The target is an anti-sigma-factor antagonist from Methanomicrobiaceae.

Target sequence: MNIMEINRKKSEPAEIIMVKGRIDAQNSSILDENLKEAIKSGSGKIIINMNEVDYISSSGLRVMLSALKTVRLSGGDIKLSGLKPFVMDVFVVSGFNSIFDIHGSENEALSDFIK

Starting antibody Fv, numbered sequentially along each chain: VH: QVQLVQSGAEVKKPGSSVKVSCKASGYTFTSSFISWVRQAPGQGLEYLGIIVPRIGFTNYNEKFKGRVTITADKSTSTAYMELSSLRSEDTAVYYCARHVLSKYYLDIVMDVWGQGTMVTVSS VL: DVVMTQSPLSLPVTLGQPASISCRSSQSLLYSKRPSLLYWFQQRPGQSPRRLIYKVSNRASGVPDRFSGSGSGTDFTLKISRVEAEDVGVYYCMQSGPLPYTFGQGTKLEIK

Predicted complex (target, then binder):
């Protein structure tokens, strides 16, 4: 069962998107919709909390990259937190670890936005 | 002592393939990444690709995609690079190099290099 | 691909004098608030490359403090405050941001 859960919360100055489960080709559009909604609502500072993400596919990576490009065109950013080892390996081999601003925890990412 | 020890020199004919090994010791092999870099005689360094031995995932420089295959054997702590359809311009010293993560970033890049393997392609 | 351009490609230096090597990237290496993934390697004659400087300005273990790195954005510099005979070799900058990783052409340092 490819269950992915997404919850959103606001923690000034950022909007936090909490993702749980597996991000695959079947559900990456749900992540895409949530990111677009956060951007549309005026959120220029987004944190994706990935503490509970076990897997990410190429379609999931493409969704995240597209959102990052959109937000950065408007002067914002997307920060990531809590990548598990497997997901980090995928990011490294894809070159995404150098493009995304990655933090160990949600609080570290939030603090970095406040600086 | 962290070491990467490579297989010996090879002489190959055009159109053939070569497979170079890179045996790691002195650290946990699966906690690192291995990349391959080559150097033609009198020339600079050129990146070929990288492997994550823990999961077997690779990324190749597009210049070599279709000809390069990088693999790893966790049981022997050894990475391999195979280059197919060899041409004379593939004559080079081939190096493996280790990458480790520091915290959340791959910022300990190429901290240990193998001794190099000369591959000569001639008829 | 990010193109890394080094200058000069040949650098004859008198012992005890300073040396400076420039490295320019074809695009900014400022991707976040984190230090740029810009590295310097030294390759002595007949040897494998050795990492000298990581993340712009940090000396690798065992590297003398006469070596320093600096720069930001697209322009980076390796400096040797006083060249010694053991410094002969070829120096490469490299970026490990976007894939593929790319090297500069190399700068051959020689003693006059």
């Amino acid at each position: 069962m490819n269950i992915m859960e997404i919850n959103r919360k606001k923690s000034e100055p950022a909007e936090i998107i909490m993702v749980k489960g597996r991000i695959d080709a079947q559900n990456s559009s749900i992540l895409d919709e949530n990111l677009k909604e956060a951007i549309k609502s005026g959120s220029g500072k987004i944190i994706i909390n990935m503490n509970e993400v076990d897997y990410i596919s190429s379609s999931g990576l493409r969704v995240m990259l597209s959102a990052l490009k959109t937000v950065r065109l408007s002067g914002g950013d997307i920060k990531l937190s809590g990548l598990k080892p497997f997901v980090m390996d995928v990011f490294v081999v894809s070159g995404f670890n150098s493009i995304f601003d990655i933090h160990g925890s949600e609080n570290e990412a939030l603090s970095d936005f406040i600086k | 002592q962290v070491q990467l020890v490579q297989s010996g020199a090879e002489v190959k004919k055009p159109g053939s393939s070569v497979k170079v090994s890179c045996k790691a010791s002195g650290y946990t092999f699966t906690s690192s990444f291995i990349s391959w870099v080559r150097q033609a005689p009198g020339q600079g360094l050129e990146y070929l690709g990288i492997i994550v031995p823990r999961i077997g995932f690779t990324n190749y420089n597009e210049k070599f995609k279709g000809r390069v295959t990088i693999t790893a054997d966790k049981s022997t702590s050894t990475a391999y690079m195979e280059l197919s359809s060899l041409r004379s311009e593939d004559t080079a010293v081939y190096y493996c190099a280790r990458h480790v993560l520091s915290k959340y970033y791959l910022d300990i890049v190429m901290d240990v290099w193998g001794q190099g393997t000369m591959v000569t392609v001639s008829s | 691909d990010v193109v890394m351009t080094q200058s000069p490609l040949s650098l004859p230096v008198t012992l005890g004098q300073p040396a400076s090597i420039s490295c320019r990237s074809s695009q900014s290496l400022l991707y976040s608030k984190r230090p740029s993934l810009l590295y310097w390697f030294q390759q002595r004659p007949g040897q494998s490359p050795r990492r000298l400087i990581y993340k712009v300005s940090n000396r690798a273990s065992g590297v003398p403090d006469r070596f320093s790195g600096s720069g930001s954005g697209t322009d980076f510099t390796l400096k040797i405050s006083r060249v010694e005979a053991e410094d002969v070799g070829v120096y490469y900058c490299m970026q490990s941001g976007p894939l593929p990783y790319t090297f500069g052409q190399g700068t051959k340092l020689e003693i006059k």

All structures described here, and all gains, losses and neutral effects, are computed rather than measured.

The first candidate carries light L37Y; relative to the parent sequence, here the starting design, predicted binding deteriorates sharply. The leucine in CDR-L1 rests against target S98, whereas the tyrosine variant cannot be placed on the target with confidence. The larger, more rigid ring may not fit the available space. Leucine stays.

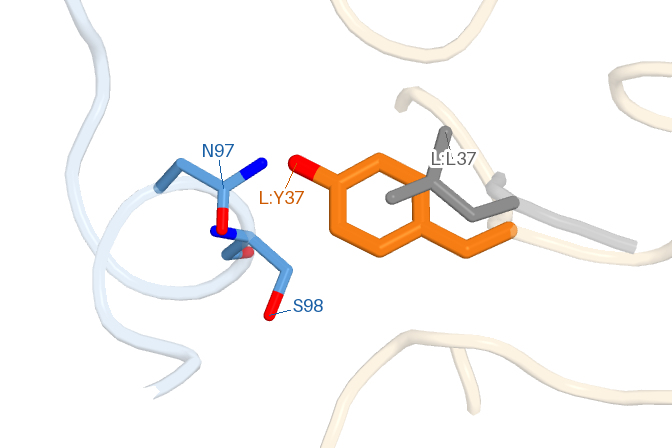
Light L37Y, overlaid on the parent pose near target N97 and S98, with the old side chain in gray, the new one in orange and target residues in blue. These views use one predicted model apiece and draw its polar contacts as dashes; the text follows the consensus of the predictions, so the two can differ.

The modelled interaction between the target and the light P98V variant suffers severely. This CDR-L3 proline only grazes target S98, yet no reliable binding pose emerges with valine in its place. Proline restricts the backbone, so its value may lie in shaping the loop. The swap is dropped.

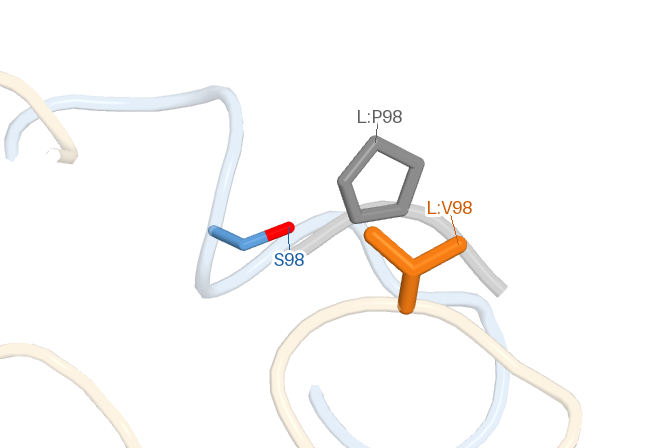
Light P98V beside target S98.

Predicted binding after light P98Q is far worse than that of the parent sequence. The marginal contact with target S98 again gives way to an uncertain pose. A flexible polar side chain fares like a branched nonpolar one, which suggests that the cost comes from losing proline itself. Proline is kept.

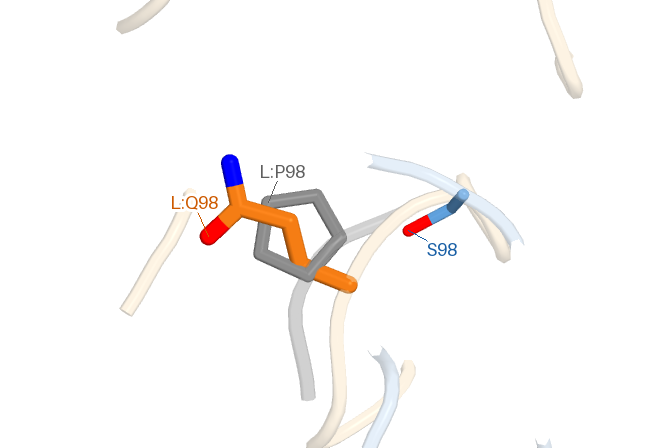
Light P98Q, overlaid on the parent pose near target S98.

The next candidate carries light G97L; relative to the parent sequence, predicted binding improves. The CDR-L3 glycine uses its backbone to hydrogen-bond with target S98, while leucine lies against target F96 and I99, plausibly covering a hydrophobic surface that glycine cannot reach. The binder also repositions. Heavy F33 and I50 meet target V93, and the heavy Y104 backbone bonds to target N97, while heavy N59 releases target V93 and heavy Y104 leaves target H103. This variant becomes the parent sequence.

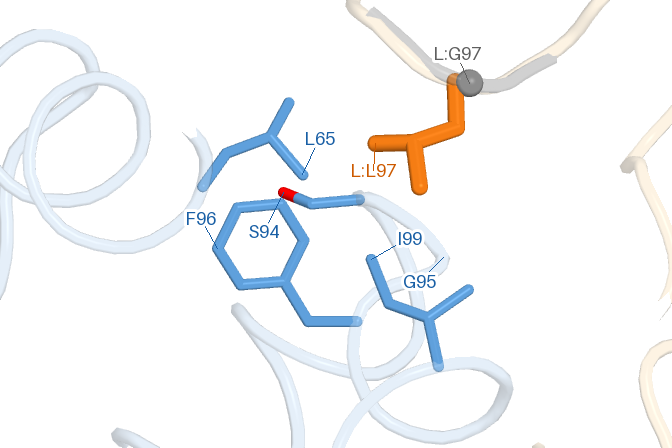
Light G97L among target L65, S94, G95, F96 and I99, with the earlier binder overlaid on the new pose.

The computed interaction between the target and the heavy F33Y variant suffers. In CDR-H1, phenylalanine contacts target V92 and V93. Tyrosine keeps the former and hydrogen-bonds to target D89, but the pose moves, and heavy positions 33, 50 and 57 all lose their packing against target V93. The new bond, even with a restored one from heavy N59 to the target V93 backbone, apparently does not repay that loss. The swap is not retained.

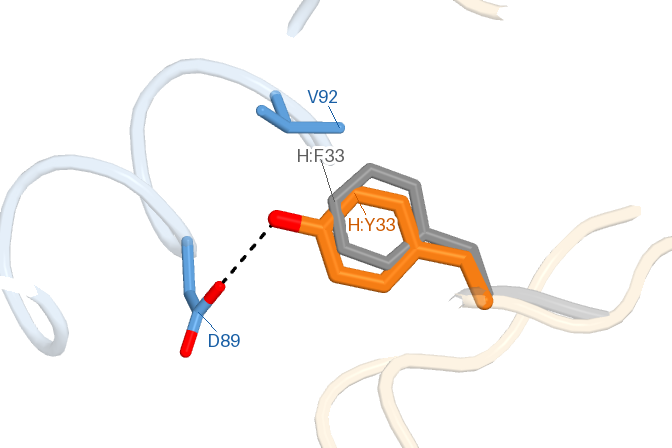
Heavy F33Y near target D89 and V92, with the earlier binder overlaid on the new pose.

Predicted binding after the combined swaps heavy V52A, heavy S102N and light Y101W is far better than that of the parent sequence. In CDR-H2, heavy V52 touches target V93, whereas the smaller alanine sits against target D89. Heavy position 102, in CDR-H3, gives up faint contacts with target V92 and N97, and light position 101, in CDR-L3, loses a hydrogen bond to the target V93 backbone. Neither the asparagine nor the tryptophan engages the target consistently.

In the altered pose, heavy F33 and R54 close against target D89, and heavy R54 bonds to the target P85 backbone, while light Y31 and S32 lose contacts with target L65, K69 and R72. A closer fit around target D89 may explain the gain, but no single swap can be credited. All three are carried forward.

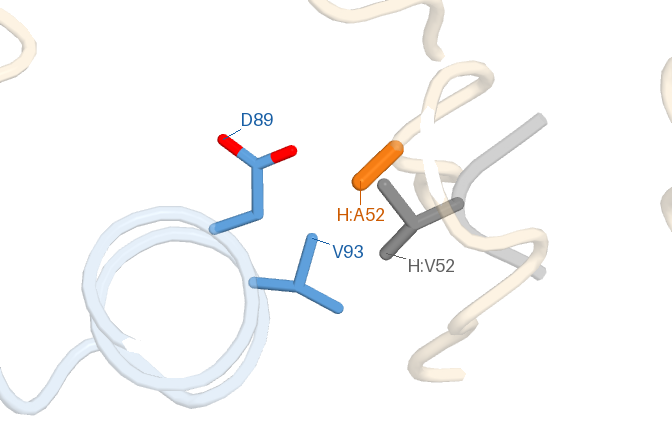
Heavy V52A beside target D89 and V93.

The following candidate carries heavy F57I; relative to the new parent sequence, predicted binding is essentially unchanged. Isoleucine covers target V90 and V93 as the CDR-H2 phenylalanine does, suggesting that a hydrophobic side chain suffices without an aromatic ring. Elsewhere, gains and losses appear to balance, with heavy L101 and Y105 replacing heavy Y104 at target M88. The parent keeps phenylalanine.

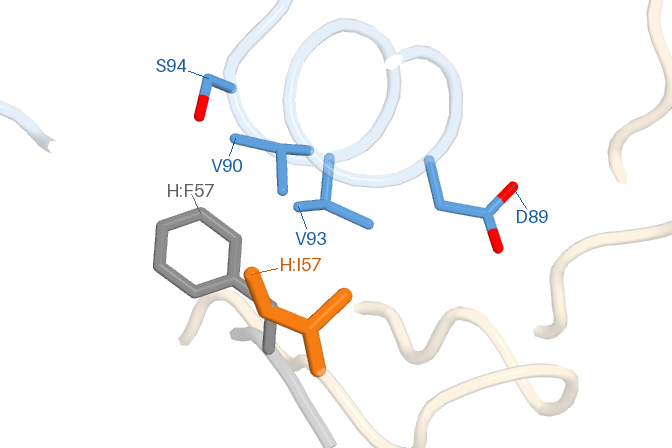
Heavy F57I with target D89, V90, V93 and S94.

The modelled interaction between the target and the heavy F33Y variant, now built on the updated parent, is largely unaffected. Tyrosine preserves the ring's contacts with target D89, V92 and V93 and adds a hydrogen bond to the aspartate, while heavy Y105 loses contact with target N97. Keeping target V93 covered may be why the swap is tolerated this time. It is not adopted.

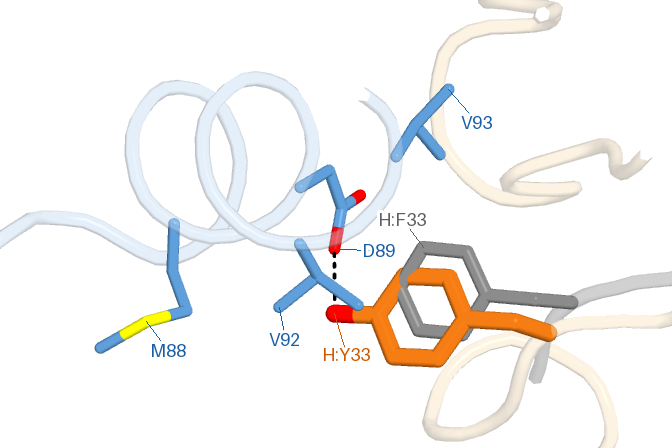
Heavy F33Y with target M88, D89, V92 and V93.

Expected binding after heavy F33W is worse than that of the parent sequence. Tryptophan still reaches target D89 and V92, but both it and heavy F57 lose target V93. Heavy Y105 also parts from target N97 and I102, although heavy L101 gains target M88. As with the first tyrosine swap, the decline accompanies poorer coverage of target V93, here perhaps because the indole is too bulky. Phenylalanine remains.

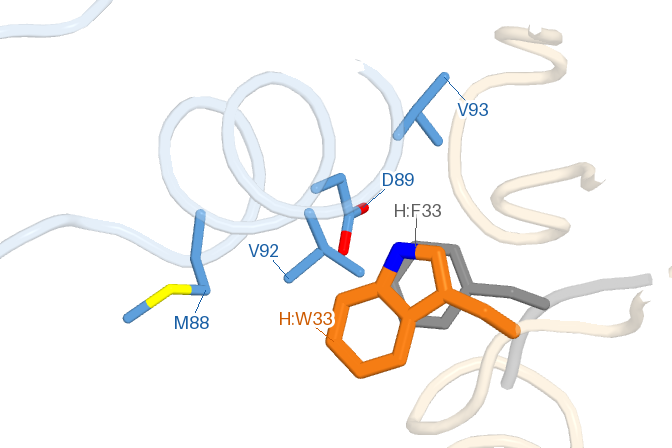
Heavy F33W with target M88, D89, V92 and V93.

Another candidate combines heavy R54Y, light R34E and light L37N; relative to the parent sequence, predicted binding deteriorates greatly. In the parent, heavy R54 in CDR-H2 forms a salt bridge with target D89 and bonds to the target P85 backbone. Light R34 in CDR-L1 pairs with target D101 and bonds to the backbone of target S98 and F100, while light L37 brushes target S98. The variant has no dependable pose. Removing both positive charges and introducing a glutamate near an aspartate is a plausible cause, though the individual effects cannot be separated. None of the swaps is kept.

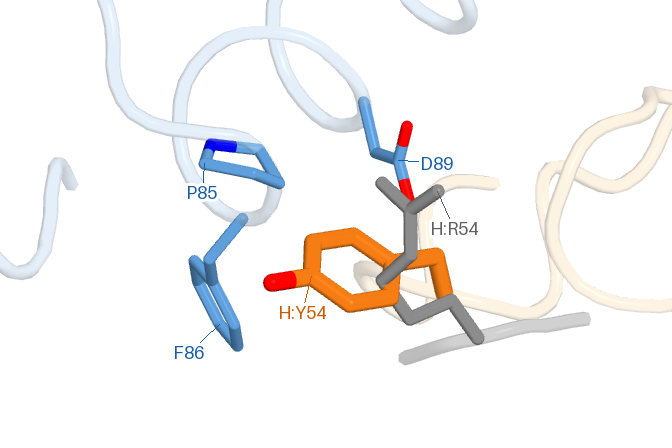
Heavy R54Y, overlaid on the parent pose near target P85, F86 and D89.

The computed interaction between the target and the heavy D107T variant benefits. The CDR-H3 aspartate has no lasting contact with the target, whereas threonine hydrogen-bonds to target N97. The loop's contacts also reorganize: heavy Y105 takes over from Y104 at target M88 and N97, heavy L101 reaches target M88, and heavy Y104 leaves target I102. A small, neutral hydroxyl side chain is probably easier to accommodate than a carboxylate beside this partly hydrophobic surface. The swap joins the parent sequence.

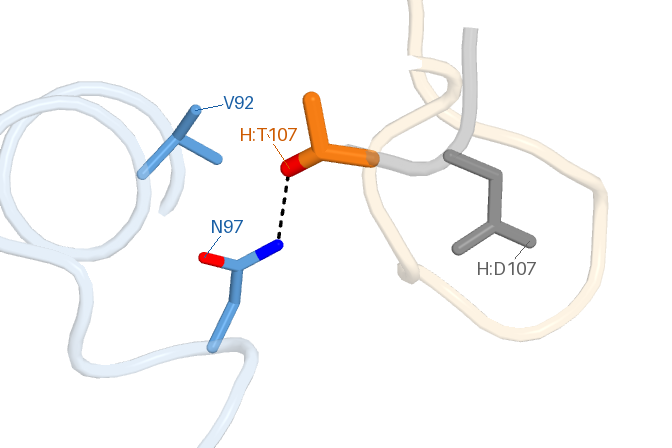
Heavy D107T beside target V92 and N97.

The next candidate carries light R34P; relative to the parent sequence, predicted binding stays about level. In this parent the arginine bonds to the target F100 backbone but no longer shows its salt bridge with target D101. Proline makes no persistent contact, and a new hydrogen bond from light S32 to target R72 may compensate. The parent retains arginine.

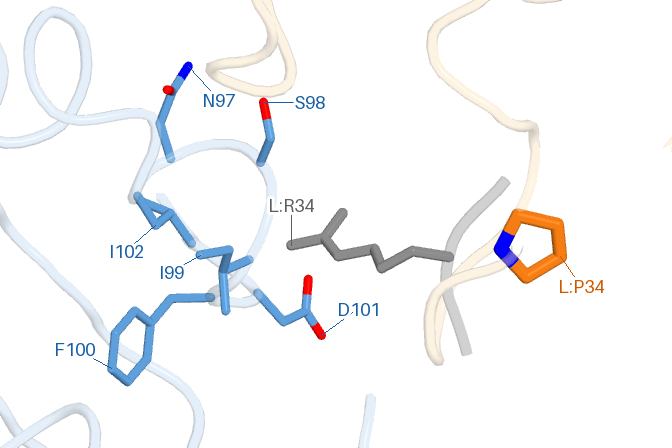
Light R34P alongside target residues N97 through I102.

The modelled interaction between the target and the variant combining heavy I50D, light S32D and light L99S suffers badly. Beforehand, heavy I50 and light S32 only skim target V93 and R72, respectively, and light L99 in CDR-L3 leans on target S94. Afterward the complex cannot be modelled reliably. Placing a charge near the target valine or removing the leucine's packing could be responsible, and an aspartate near target R72 does not rescue the combination. The set is discarded.

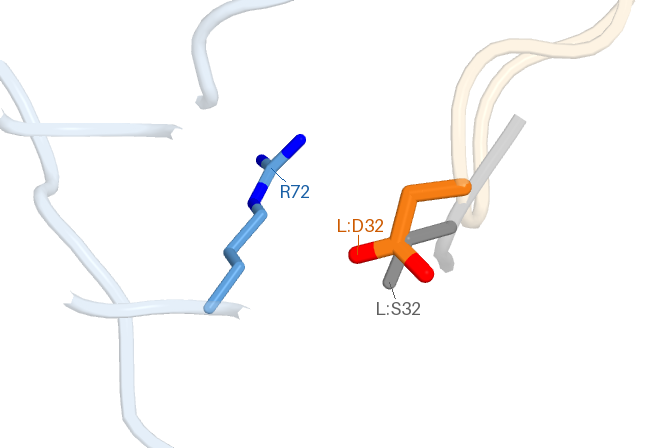
Light S32D beside target R72.

Predicted binding after heavy F33Y, now in the presence of heavy T107, is on par with that of the parent sequence. The ring again keeps target D89, V92 and V93 and gains a hydrogen bond to the aspartate. That bond may merely offset the cost of taking both polar groups out of water. The parent is unchanged.

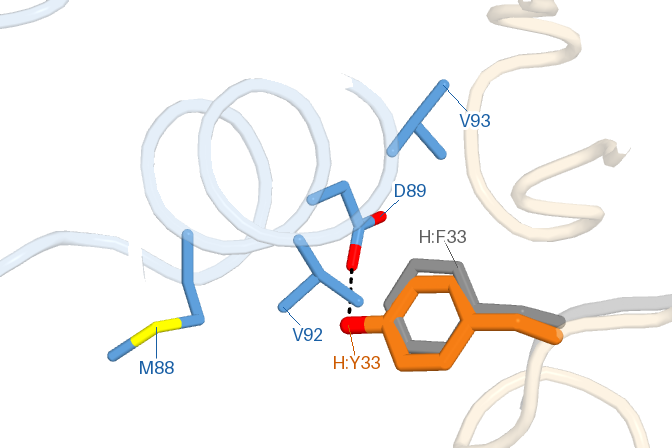
Heavy F33Y shown against target M88, D89, V92 and V93.

A further candidate combines heavy I50Y, heavy Y105V and light Y31V; relative to the parent sequence, predicted binding deteriorates steeply. Heavy Y105 in CDR-H3 spans target M88, I102, H103 and G104 and bonds through its backbone to target N97, while light Y31 in CDR-L1 rests on target I99. Neither valine maintains a target contact, and heavy position 50 remains at the fringe of target V93. As the binder shifts, heavy I55 picks up target V90 and V93, but heavy A52, F57 and L101 lose contacts. Loss of the tyrosines' broad surfaces is a likely cause, although no swap is tested alone. None is retained.

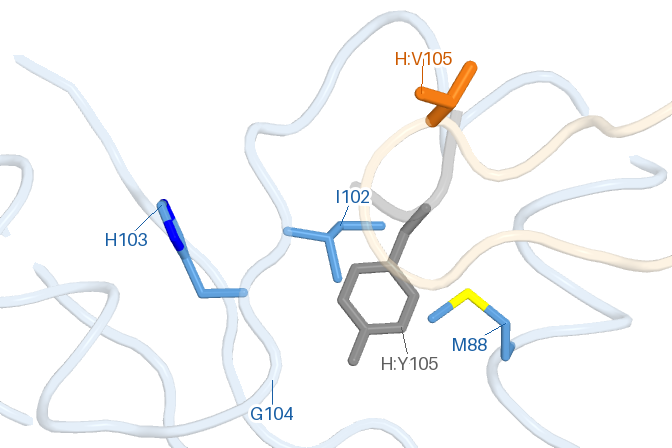
Heavy Y105V with target M88, I102, H103 and G104.

Expected binding after heavy F33D is far worse than that of the parent sequence. Aromatic packing against target D89, V92 and V93 disappears, and the new carboxylate lies close to that of target D89. Charge repulsion probably compounds the loss of hydrophobic contact, and the swap is rejected.

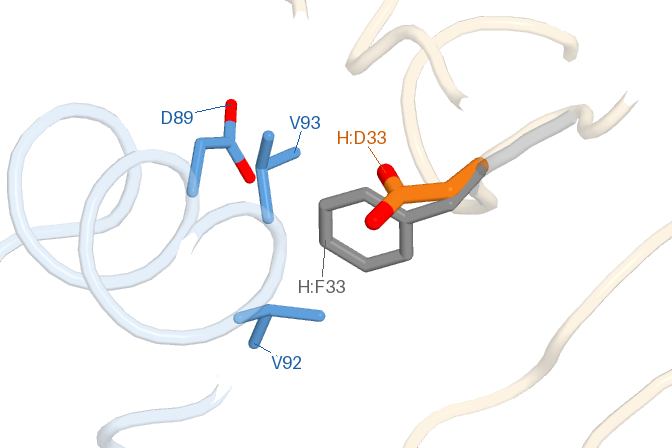
Heavy F33D near target D89, V92 and V93.

The best design overall carries heavy V52A, S102N and D107T together with light G97L and Y101W. It is predicted to bind far better than the starting design, and its interface is modelled with confidence.

Final sequence: VH: QVQLVQSGAEVKKPGSSVKVSCKASGYTFTSSFISWVRQAPGQGLEYLGIIAPRIGFTNYNEKFKGRVTITADKSTSTAYMELSSLRSEDTAVYYCARHVLNKYYLTIVMDVWGQGTMVTVSS VL: DVVMTQSPLSLPVTLGQPASISCRSSQSLLYSKRPSLLYWFQQRPGQSPRRLIYKVSNRASGVPDRFSGSGSGTDFTLKISRVEAEDVGVYYCMQSLPLPWTFGQGTKLEIK

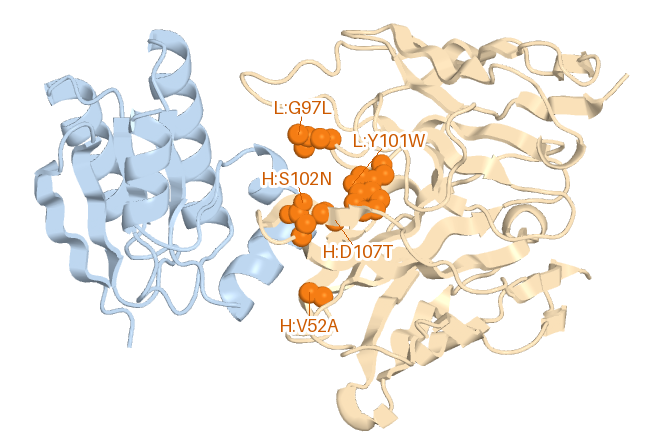
The final complex, with the target in pale blue, the binder in pale orange and side chains that differ from the start as orange spheres.

The predictions favor a binder that covers the target's hydrophobic helical surface from F86 to V93 while complementing the charge of target D89. Phenylalanine suits heavy position 33, where tyrosine is at best equivalent, and either phenylalanine or isoleucine serves at heavy 57. Heavy I55 covers target F86, and heavy R54 supplies the salt bridge to target D89. Alanine at heavy 52 is supported only in combination with heavy N102 and light W101.

Along target S94 to G104, the predictions favor leucine over glycine at light 97, against target I99, and a neutral hydrogen-bonding threonine over aspartate at heavy 107, facing target N97. The aromatic rings of heavy Y105 and light Y31 and the leucine at light 99 also carry the interface, although their importance, like that of heavy R54, is inferred from contacts and combined swaps. Light P98 is worth preserving despite its slight contact, whereas light R34 tolerates proline in the final background. The changes to avoid are an acidic or oversized side chain at heavy 33, tyrosine at light 37, and combinations that remove the interface arginines or trade broad nonpolar contacts for small or charged residues.